The binder, an antibody Fv, covered a patch of the copper-exporting P-type ATPase A from Gammaproteobacteria made up mainly of a cysteine-bearing loop, the start of the following helix, and the neighbouring strands and turns.

Target sequence: MATIQLALLGLTCGGCVKKVKEALEQVNGVETVLVELDSAEINGTASTEDLIEAIETAGFEAQIK

Starting design: VH: EVHLVESGGALVKPGGSLKLSCAASGFDLSKYPMSWVRQTPDKRLEWVATIYPGDDDIYYPDSVKGQFTISRDNAKNTLYLQMSSLKSEDTAMYYCSIAITPAMKYWGQGTSVTVSS VL: DVLMTQTPLSLPVSLGDQASISCKSSQSLVDEDGNKFLEWYLQKPGQSPKLLVYKVSERVSGVPDRFSGSGSGTDFTLKISRVEAEDLGTYYCFQILYDPFAFGGGTKLEIK

The two are predicted to dock like this:
Amino acid sequence: MATIQLALLGLTCGGCVKKVKEALEQVNGVETVLVELDSAEINGTASTEDLIEAIETAGFEAQIK
Amino acid sequence: EVHLVESGGALVKPGGSLKLSCAASGFDLSKYPMSWVRQTPDKRLEWVATIYPGDDDIYYPDSVKGQFTISRDNAKNTLYLQMSSLKSEDTAMYYCSIAITPAMKYWGQGTSVTVSS
Amino acid sequence: DVLMTQTPLSLPVSLGDQASISCKSSQSLVDEDGNKFLEWYLQKPGQSPKLLVYKVSERVSGVPDRFSGSGSGTDFTLKISRVEAEDLGTYYCFQILYDPFAFGGGTKLEIK
């Protein structure tokens, strides 16, 4: 189990947070997700690459912290 | 520098239609949530539409659902509001807005819509 | 839909006074992750509204520290510790947690 910290860009409201959180929760290996307007914390076995791809597919941008 | 310029406001008879434009410069509007907000003559503000990036998910309050349509043209970097079946209560200053970060939220100067016989 | 109740509707002051504006929401504006979704806007006469405070208490860059936002999940306050002429206009609270987004009714800060 690992903790991944991502910086988030483009989240500005509750709808944005919900979209990102739902996208991350669908990734294989994700156990818990905390999404703030400027960052996310993900626990589980999912790769960083898969997490960033999910966020970008949802329309937002993420980078490793 | 972020700039939003609304246009297309006019005097329209009840039942009429109008399309508002919001020209954006200084950023790529396809990457951010954008909204239309109106201010009625009594100075109350009402949010009337939002479009989200990615899947272009769209939300309206019940007061304008089925009457207003938000859209954007990414090639022209322009946001639109198509309004139909206009009523006197739709009389307002219409602003477009963009949310780039939690701290960076910008509004245009507005375009005036008057619905009167 | 979230109801936003803002008081007072009009707040006459003398320059140098302290001013306090209340905003109440019908639902919590703090989500399960601790994000805060209450904003304050100022609209000066003849201008569009401009963001002053986001996340309940965070001032936008360039907003003087005489502006102080505070509050809990449904009960919010904007304070101005020493009103200046440039602070006059109408203040709106705004919730951005739930669609449809909603404004308070506005508070006009004016010279008595």

All structures and outcomes described here were predicted by computation, and none was measured. Numbering runs sequentially along each chain. Binder residues are marked VH or VL, and unmarked residues belong to the target.

## Step 1: Around the target's cysteines

The first variant was VH P33E + VH Y52F + VL L97W. VH Tyr52 had rested against Cys13, Gly15, Cys16 and Lys19, while VH Pro33 and VL Leu97 only grazed the target. Predicted engagement faded sharply, and the starting design was kept.

The glutamate hydrogen-bonded to Thr12 and met Cys13, the phenylalanine kept the tyrosine's partners, and the tryptophan reached Gly14 and Lys18. Burying a charge may have cost more than these contacts repaid.

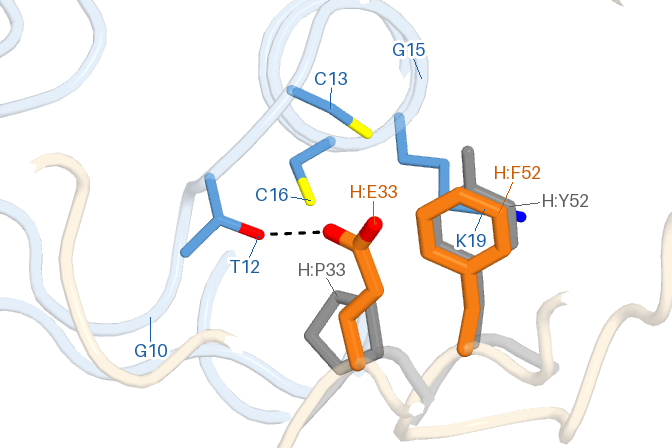
VH Y52F and VH P33E near Thr12, Cys13, Cys16 and Lys19, with old side chains gray, new ones orange and target residues blue. Dashes in these pictures mark polar contacts in a single prediction; only those that persist from model to model count as bonds in the text.

## Step 2: CDR-H2 and CDR-L3

VH P53R + VL L97I + VL F101W replaced a proline lying against Phe60, a leucine brushing Gly14 and Gly15, and a phenylalanine against Cys13. These mutations greatly weakened modelled binding and were dropped.

The arginine met Gly59 and hydrogen-bonded to the Phe60 backbone, and the tryptophan still touched Cys13. Despite gains elsewhere, VH Tyr52 lost Cys13, Gly15 and Lys19, suggesting that the bulkier residues had shifted the binder.

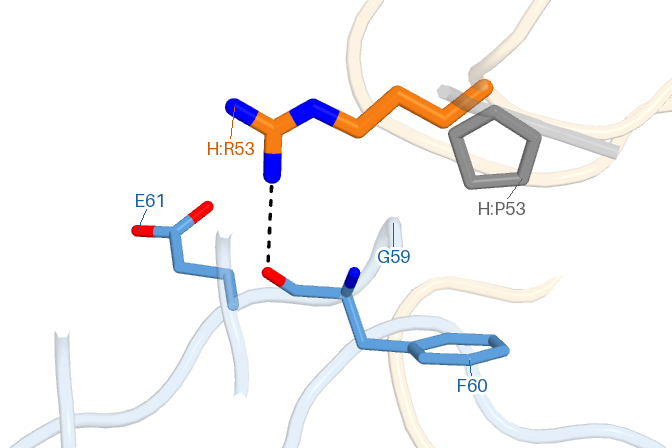
VH P53R beside Gly59, Phe60 and Glu61, with the old binder superimposed on the new pose.

## Step 3: The VL loops

In VL D33Y + VL E58D + VL I96N, the original aspartate had formed a salt bridge with Lys21, touched Leu34 and hydrogen-bonded to the Val35 backbone. VL Glu58 had no lasting contact, while VL Ile96 touched Cys13 and shared a backbone hydrogen bond with Gly14. The variant was predicted to bind more tightly and became the best design so far.

VL Tyr33 spread across Val17, Lys21, Leu34 and Val35, a largely nonpolar surface suited to an aromatic ring. VL Asn96 kept the isoleucine's contacts and added a hydrogen bond to the Thr12 backbone. Either could explain the gain.

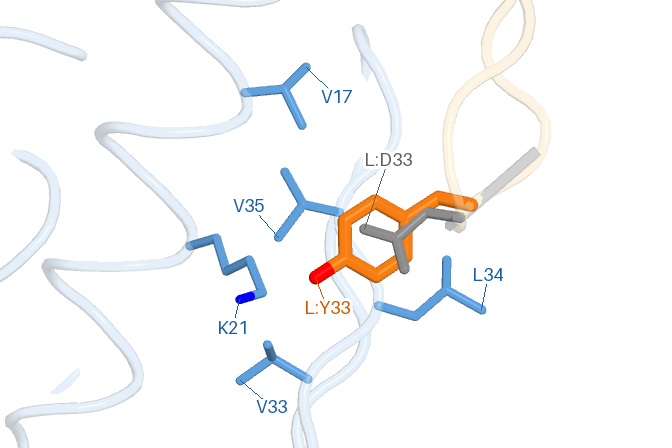
VL D33Y beside Val17, Lys21, Leu34 and Val35.

## Step 4: A proline and two phenylalanines

VH P53M + VL F37M + VL F101Y altered the proline against Gly59 and Phe60, the ring spanning Cys13, Gly14 and Leu37, and the other phenylalanine on Cys13. The model indicated a much weaker interface, and the variant was discarded.

The binder could not be placed reliably, so its contacts were unknown. A flexible methionine may have been a poor substitute for the flat face of VL Phe37.

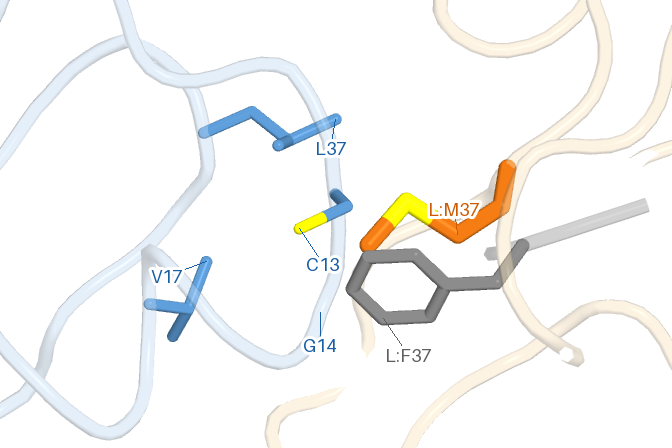
VL F37M with Cys13, Gly14, Val17 and Leu37.

## Step 5: CDR-H2, CDR-H3 and CDR-L3

Next came VH G54A + VH I100V + VL F101D. The glycine had skimmed Thr57 to Gly59, the isoleucine had skimmed Gly10 and Thr12, and the phenylalanine lay against Cys13. The predicted effect was strongly detrimental, and nothing was retained.

The alanine remained peripheral and the valine gained a backbone hydrogen bond to Gly10, but VL Asp101 lost Cys13, and VH Pro53 left Phe60. Trading a ring for a carboxylate beside the cysteine plausibly contributed.

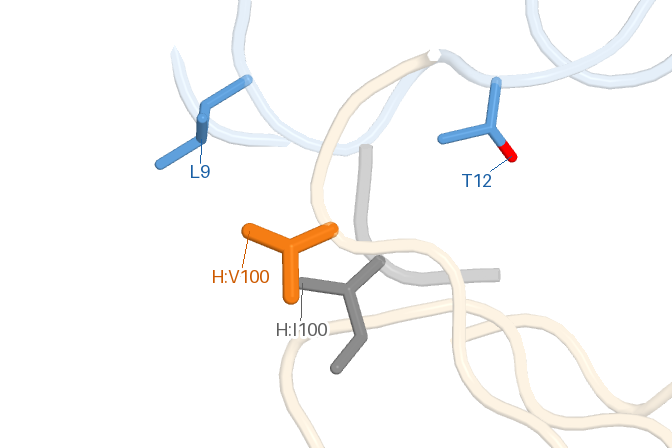
VH I100V near Leu9 and Thr12.

## Step 6: VL position 35

VL N35W, made alone, replaced an asparagine that hydrogen-bonded to the backbone of Val35 and Leu37 and leaned on Glu36. Computed engagement fell steeply, so the asparagine stayed.

No dependable binding arrangement emerged. A small amide can both donate and accept hydrogen bonds along exposed backbone, and tryptophan probably could neither reproduce that pairing nor fit the space.

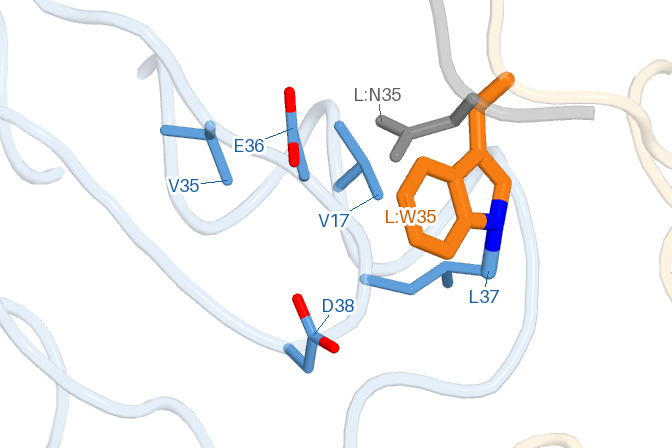
VL N35W with Val35, Glu36, Leu37 and Asp38.

## Step 7: CDR-H2 and CDR-L1

VH D57Q + VL N35L + VL F37R changed a salt-bridge partner of Lys19, the backbone-binding asparagine, and the ring over Cys13, Gly14 and Leu37. Together they severely weakened predicted binding and were rejected.

The complex was too uncertain to interpret. Leucine's side chain cannot hydrogen-bond, which fitted the inference from step 6, although the other mutations may also have hurt.

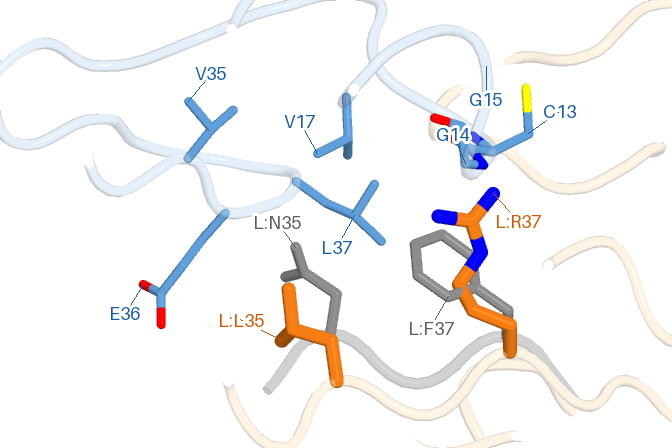
VL F37R and VL N35L near Cys13, Val35 and Leu37, with the variant superimposed on the earlier design's pose.

## Step 8: CDR-H3, CDR-L1 and CDR-L3

VH K105H + VL Y33V + VL N96G replaced the lysine and asparagine bonded to the Thr12 backbone and the tyrosine covering the Val17 patch. The variant was expected to bind far less tightly and was set aside.

The histidine made no lasting contact, the valine reached only Leu34, and the glycine kept only the backbone bond to Gly14. The shorter residues probably surrendered what step 3 had gained, and more.

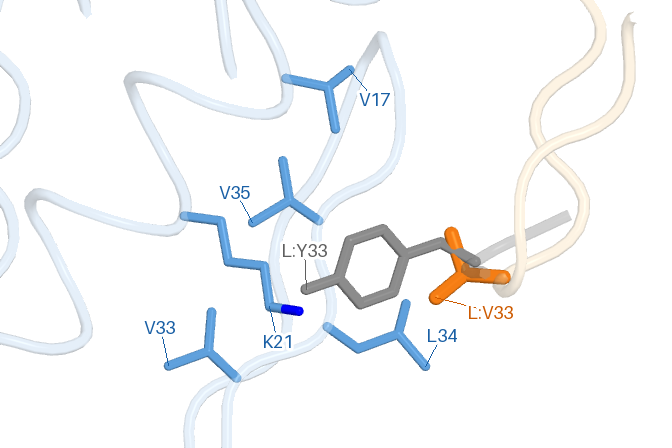
VL Y33V beside Val17, Lys21, Leu34 and Val35.

## Step 9: Peripheral positions

In VH D28P + VH M104K + VL L97K, neither original VH residue had steady target contact, and VL Leu97 merely brushed Gly14 and Gly15. The modelled interface strengthened, making this the best design so far.

The new residues were just as detached, and VH Lys105 lost its hydrogen bond to Thr12. The contacts did not explain the gain.

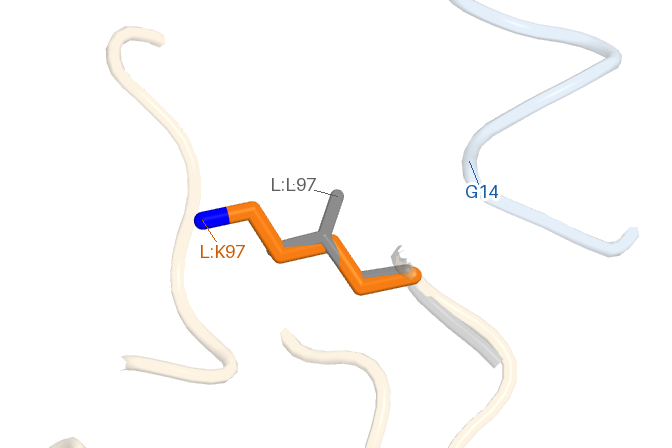
VL L97K near Gly14.

## Step 10: CDR-H3 and CDR-L1

VH I100T + VL N35R + VL F37Y changed the isoleucine near Gly10 and Thr12, along with the asparagine and phenylalanine that both contacted Leu37. The computed effect was highly unfavorable, and the step 9 design stood.

The threonine only grazed Thr12. The arginine held Val35 and Glu36, and the new tyrosine held Cys13 and Gly14, but both lost Leu37. VL Tyr33 also left Val17, Lys21 and Val35, suggesting that larger side chains had displaced CDR-L1.

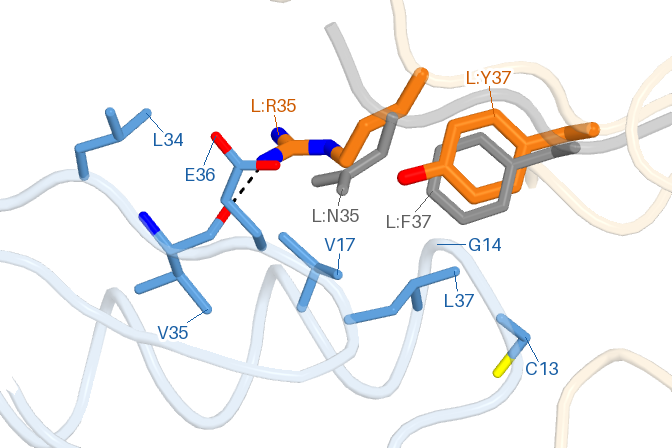
VL N35R and VL F37Y with Cys13, Gly14, Val35 and Leu37.

## Step 11: The CDR3 loops

VH A99I + VH T101L + VL D99Y enlarged an alanine set against Thr12, a threonine grazing the same residue, and an aspartate grazing Gly15. The predicted interface was far weaker, and the mutations were abandoned.

The binder's position could not be established. Crowding around Thr12 was one possible cause.

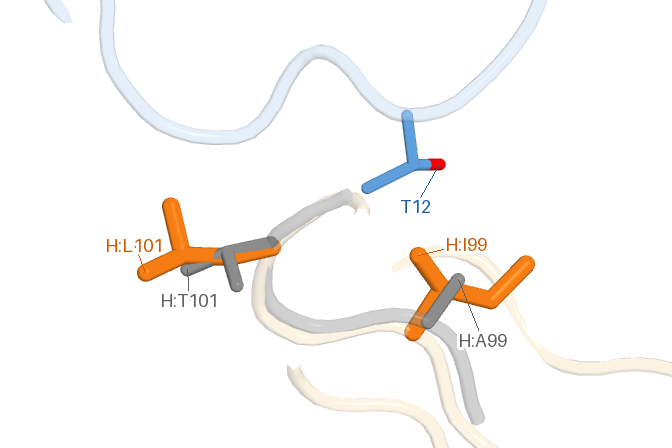
VH A99I and VH T101L near Thr12, with the variant overlaid on the earlier design's pose.

## Step 12: VH position 33

VH P33L replaced a proline in slight contact with Gly10, Thr12 and Cys16. Predicted engagement intensified, giving a new best design so far.

The leucine only brushed Thr12, Cys13 and Cys16, so the contacts offered little explanation. A nonpolar side chain may have suited the cysteines better than the glutamate of step 1, or removing proline may have relaxed the loop.

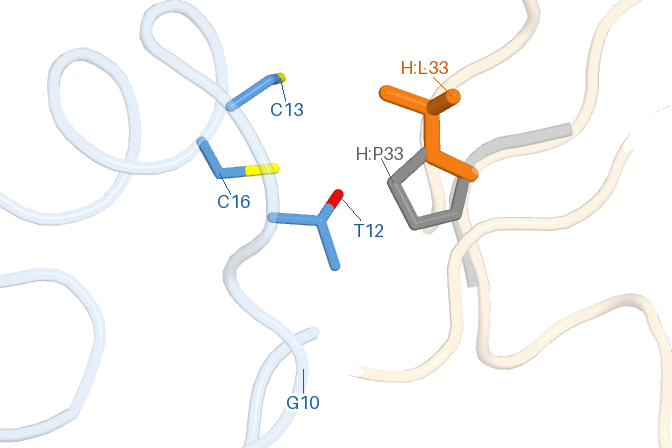
VH P33L beside Gly10, Thr12, Cys13 and Cys16.

## Step 13: VH position 100

VH I100R exchanged the isoleucine skimming Gly10 and Thr12 for a charged residue. This left modelled binding about as it was, and the isoleucine was kept.

The arginine skimmed the same residues, suggesting that this side chain mattered little to the interface.

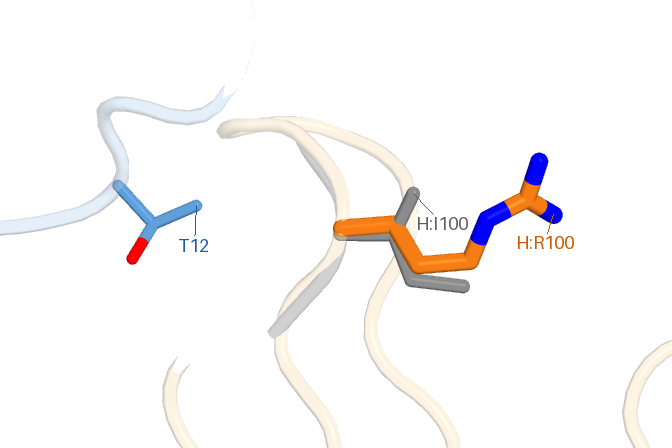
VH I100R near Thr12.

## Step 14: Leucine at VH position 55

VH D55L removed an aspartate salt-bridged to Lys19. The binder was predicted to hold about as tightly, and the mutation was not adopted.

The leucine lightly touched Thr57 and Ala58. The bridge seemed dispensable, perhaps because VH Asp57 also paired with Lys19.

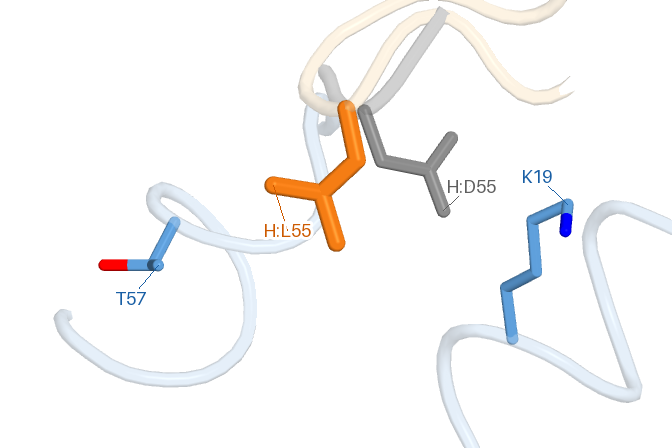
VH D55L with Lys19 and Thr57.

## Step 15: Tryptophan at VH position 55

VH D55W put a large ring in place of the same partner of Lys19. The computed interface stayed about as strong, and the aspartate remained.

The tryptophan settled against Thr57. This was probably a rim position, where neither charge pairing nor extra surface offered a clear advantage.

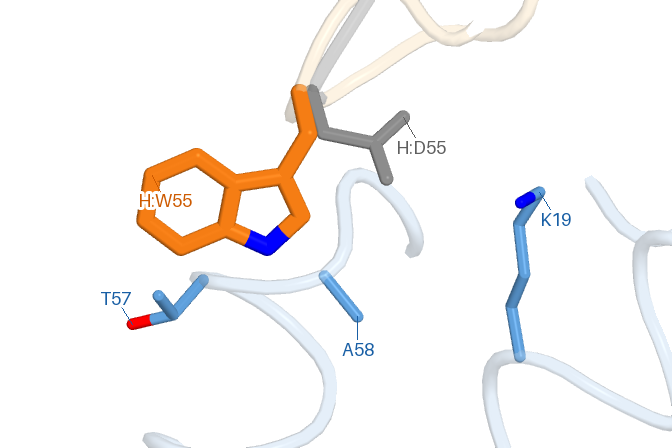
VH D55W with Lys19, Thr57 and Ala58.

## Step 16: Rings on both chains

VH Y52I + VH P102D + VL F37N replaced the tyrosine against Cys13 and the helix, the proline against Leu37, and the phenylalanine spanning Cys13, Gly14 and Leu37. The predicted effect was severely detrimental, and the variant was dropped.

No trustworthy complex was obtained. Losing packing surfaces from both chains at once was a plausible cause.

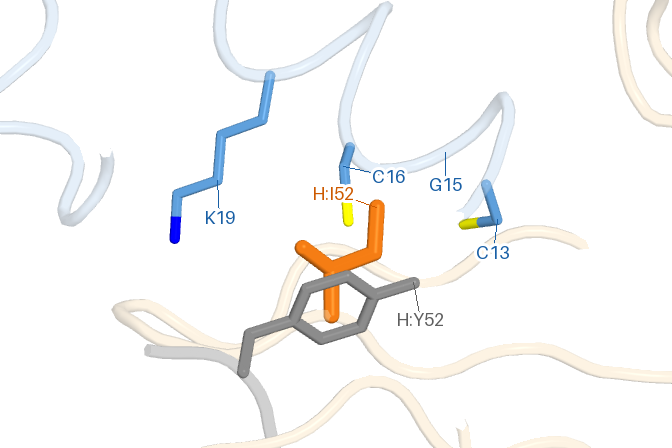
VH Y52I with Cys13, Gly15, Cys16 and Lys19.

## The resulting design

The overall best was the step 12 design, predicted to bind far better than the start. It carried VH D28P + VH P33L + VH M104K and VL D33Y + VL E58D + VL I96N + VL L97K.

Final design: VH: EVHLVESGGALVKPGGSLKLSCAASGFPLSKYLMSWVRQTPDKRLEWVATIYPGDDDIYYPDSVKGQFTISRDNAKNTLYLQMSSLKSEDTAMYYCSIAITPAKKYWGQGTSVTVSS VL: DVLMTQTPLSLPVSLGDQASISCKSSQSLVDEYGNKFLEWYLQKPGQSPKLLVYKVSDRVSGVPDRFSGSGSGTDFTLKISRVEAEDLGTYYCFQNKYDPFAFGGGTKLEIK

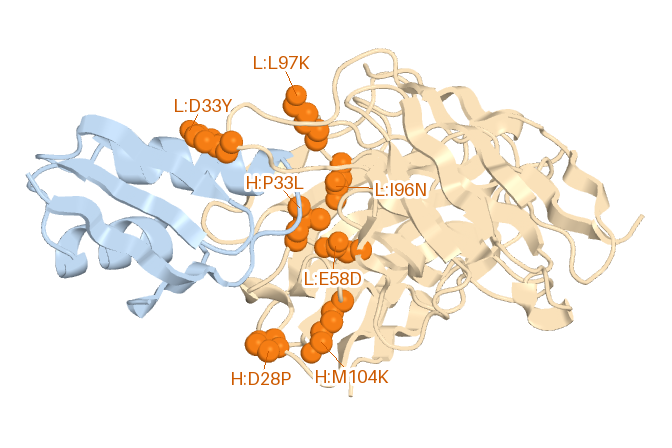
The final complex, with the target pale blue, the binder pale orange and side chains that differ from the start as orange spheres.

## What the target wanted

The predictions favored aromatic rings around Cys13, supplied by VH Tyr52, VL Phe37 and VL Phe101, and a broad ring, VL Tyr33, over Val17, Lys21, Leu34 and Val35. They favored small amides against exposed backbone: VL Asn35 at Val35 and Leu37, and VL Asn96 at Thr12. Compact VH Ala99, VH Pro53 and VH Pro102 met Thr12, Phe60 and Leu37, respectively, while VH Asp57 paired with Lys19 and VH Lys31 with Glu61.

Single mutations supported leucine at VH 33 and asparagine at VL 35, and showed tolerance at VH 55 and VH 100. The other preferences were inferred from combined mutations or contacts alone. With that caution, the predictions argued against bulk at VL 35, crowding near Thr12, shrinking VL Tyr33, and trading the rings around Cys13 for smaller or charged side chains.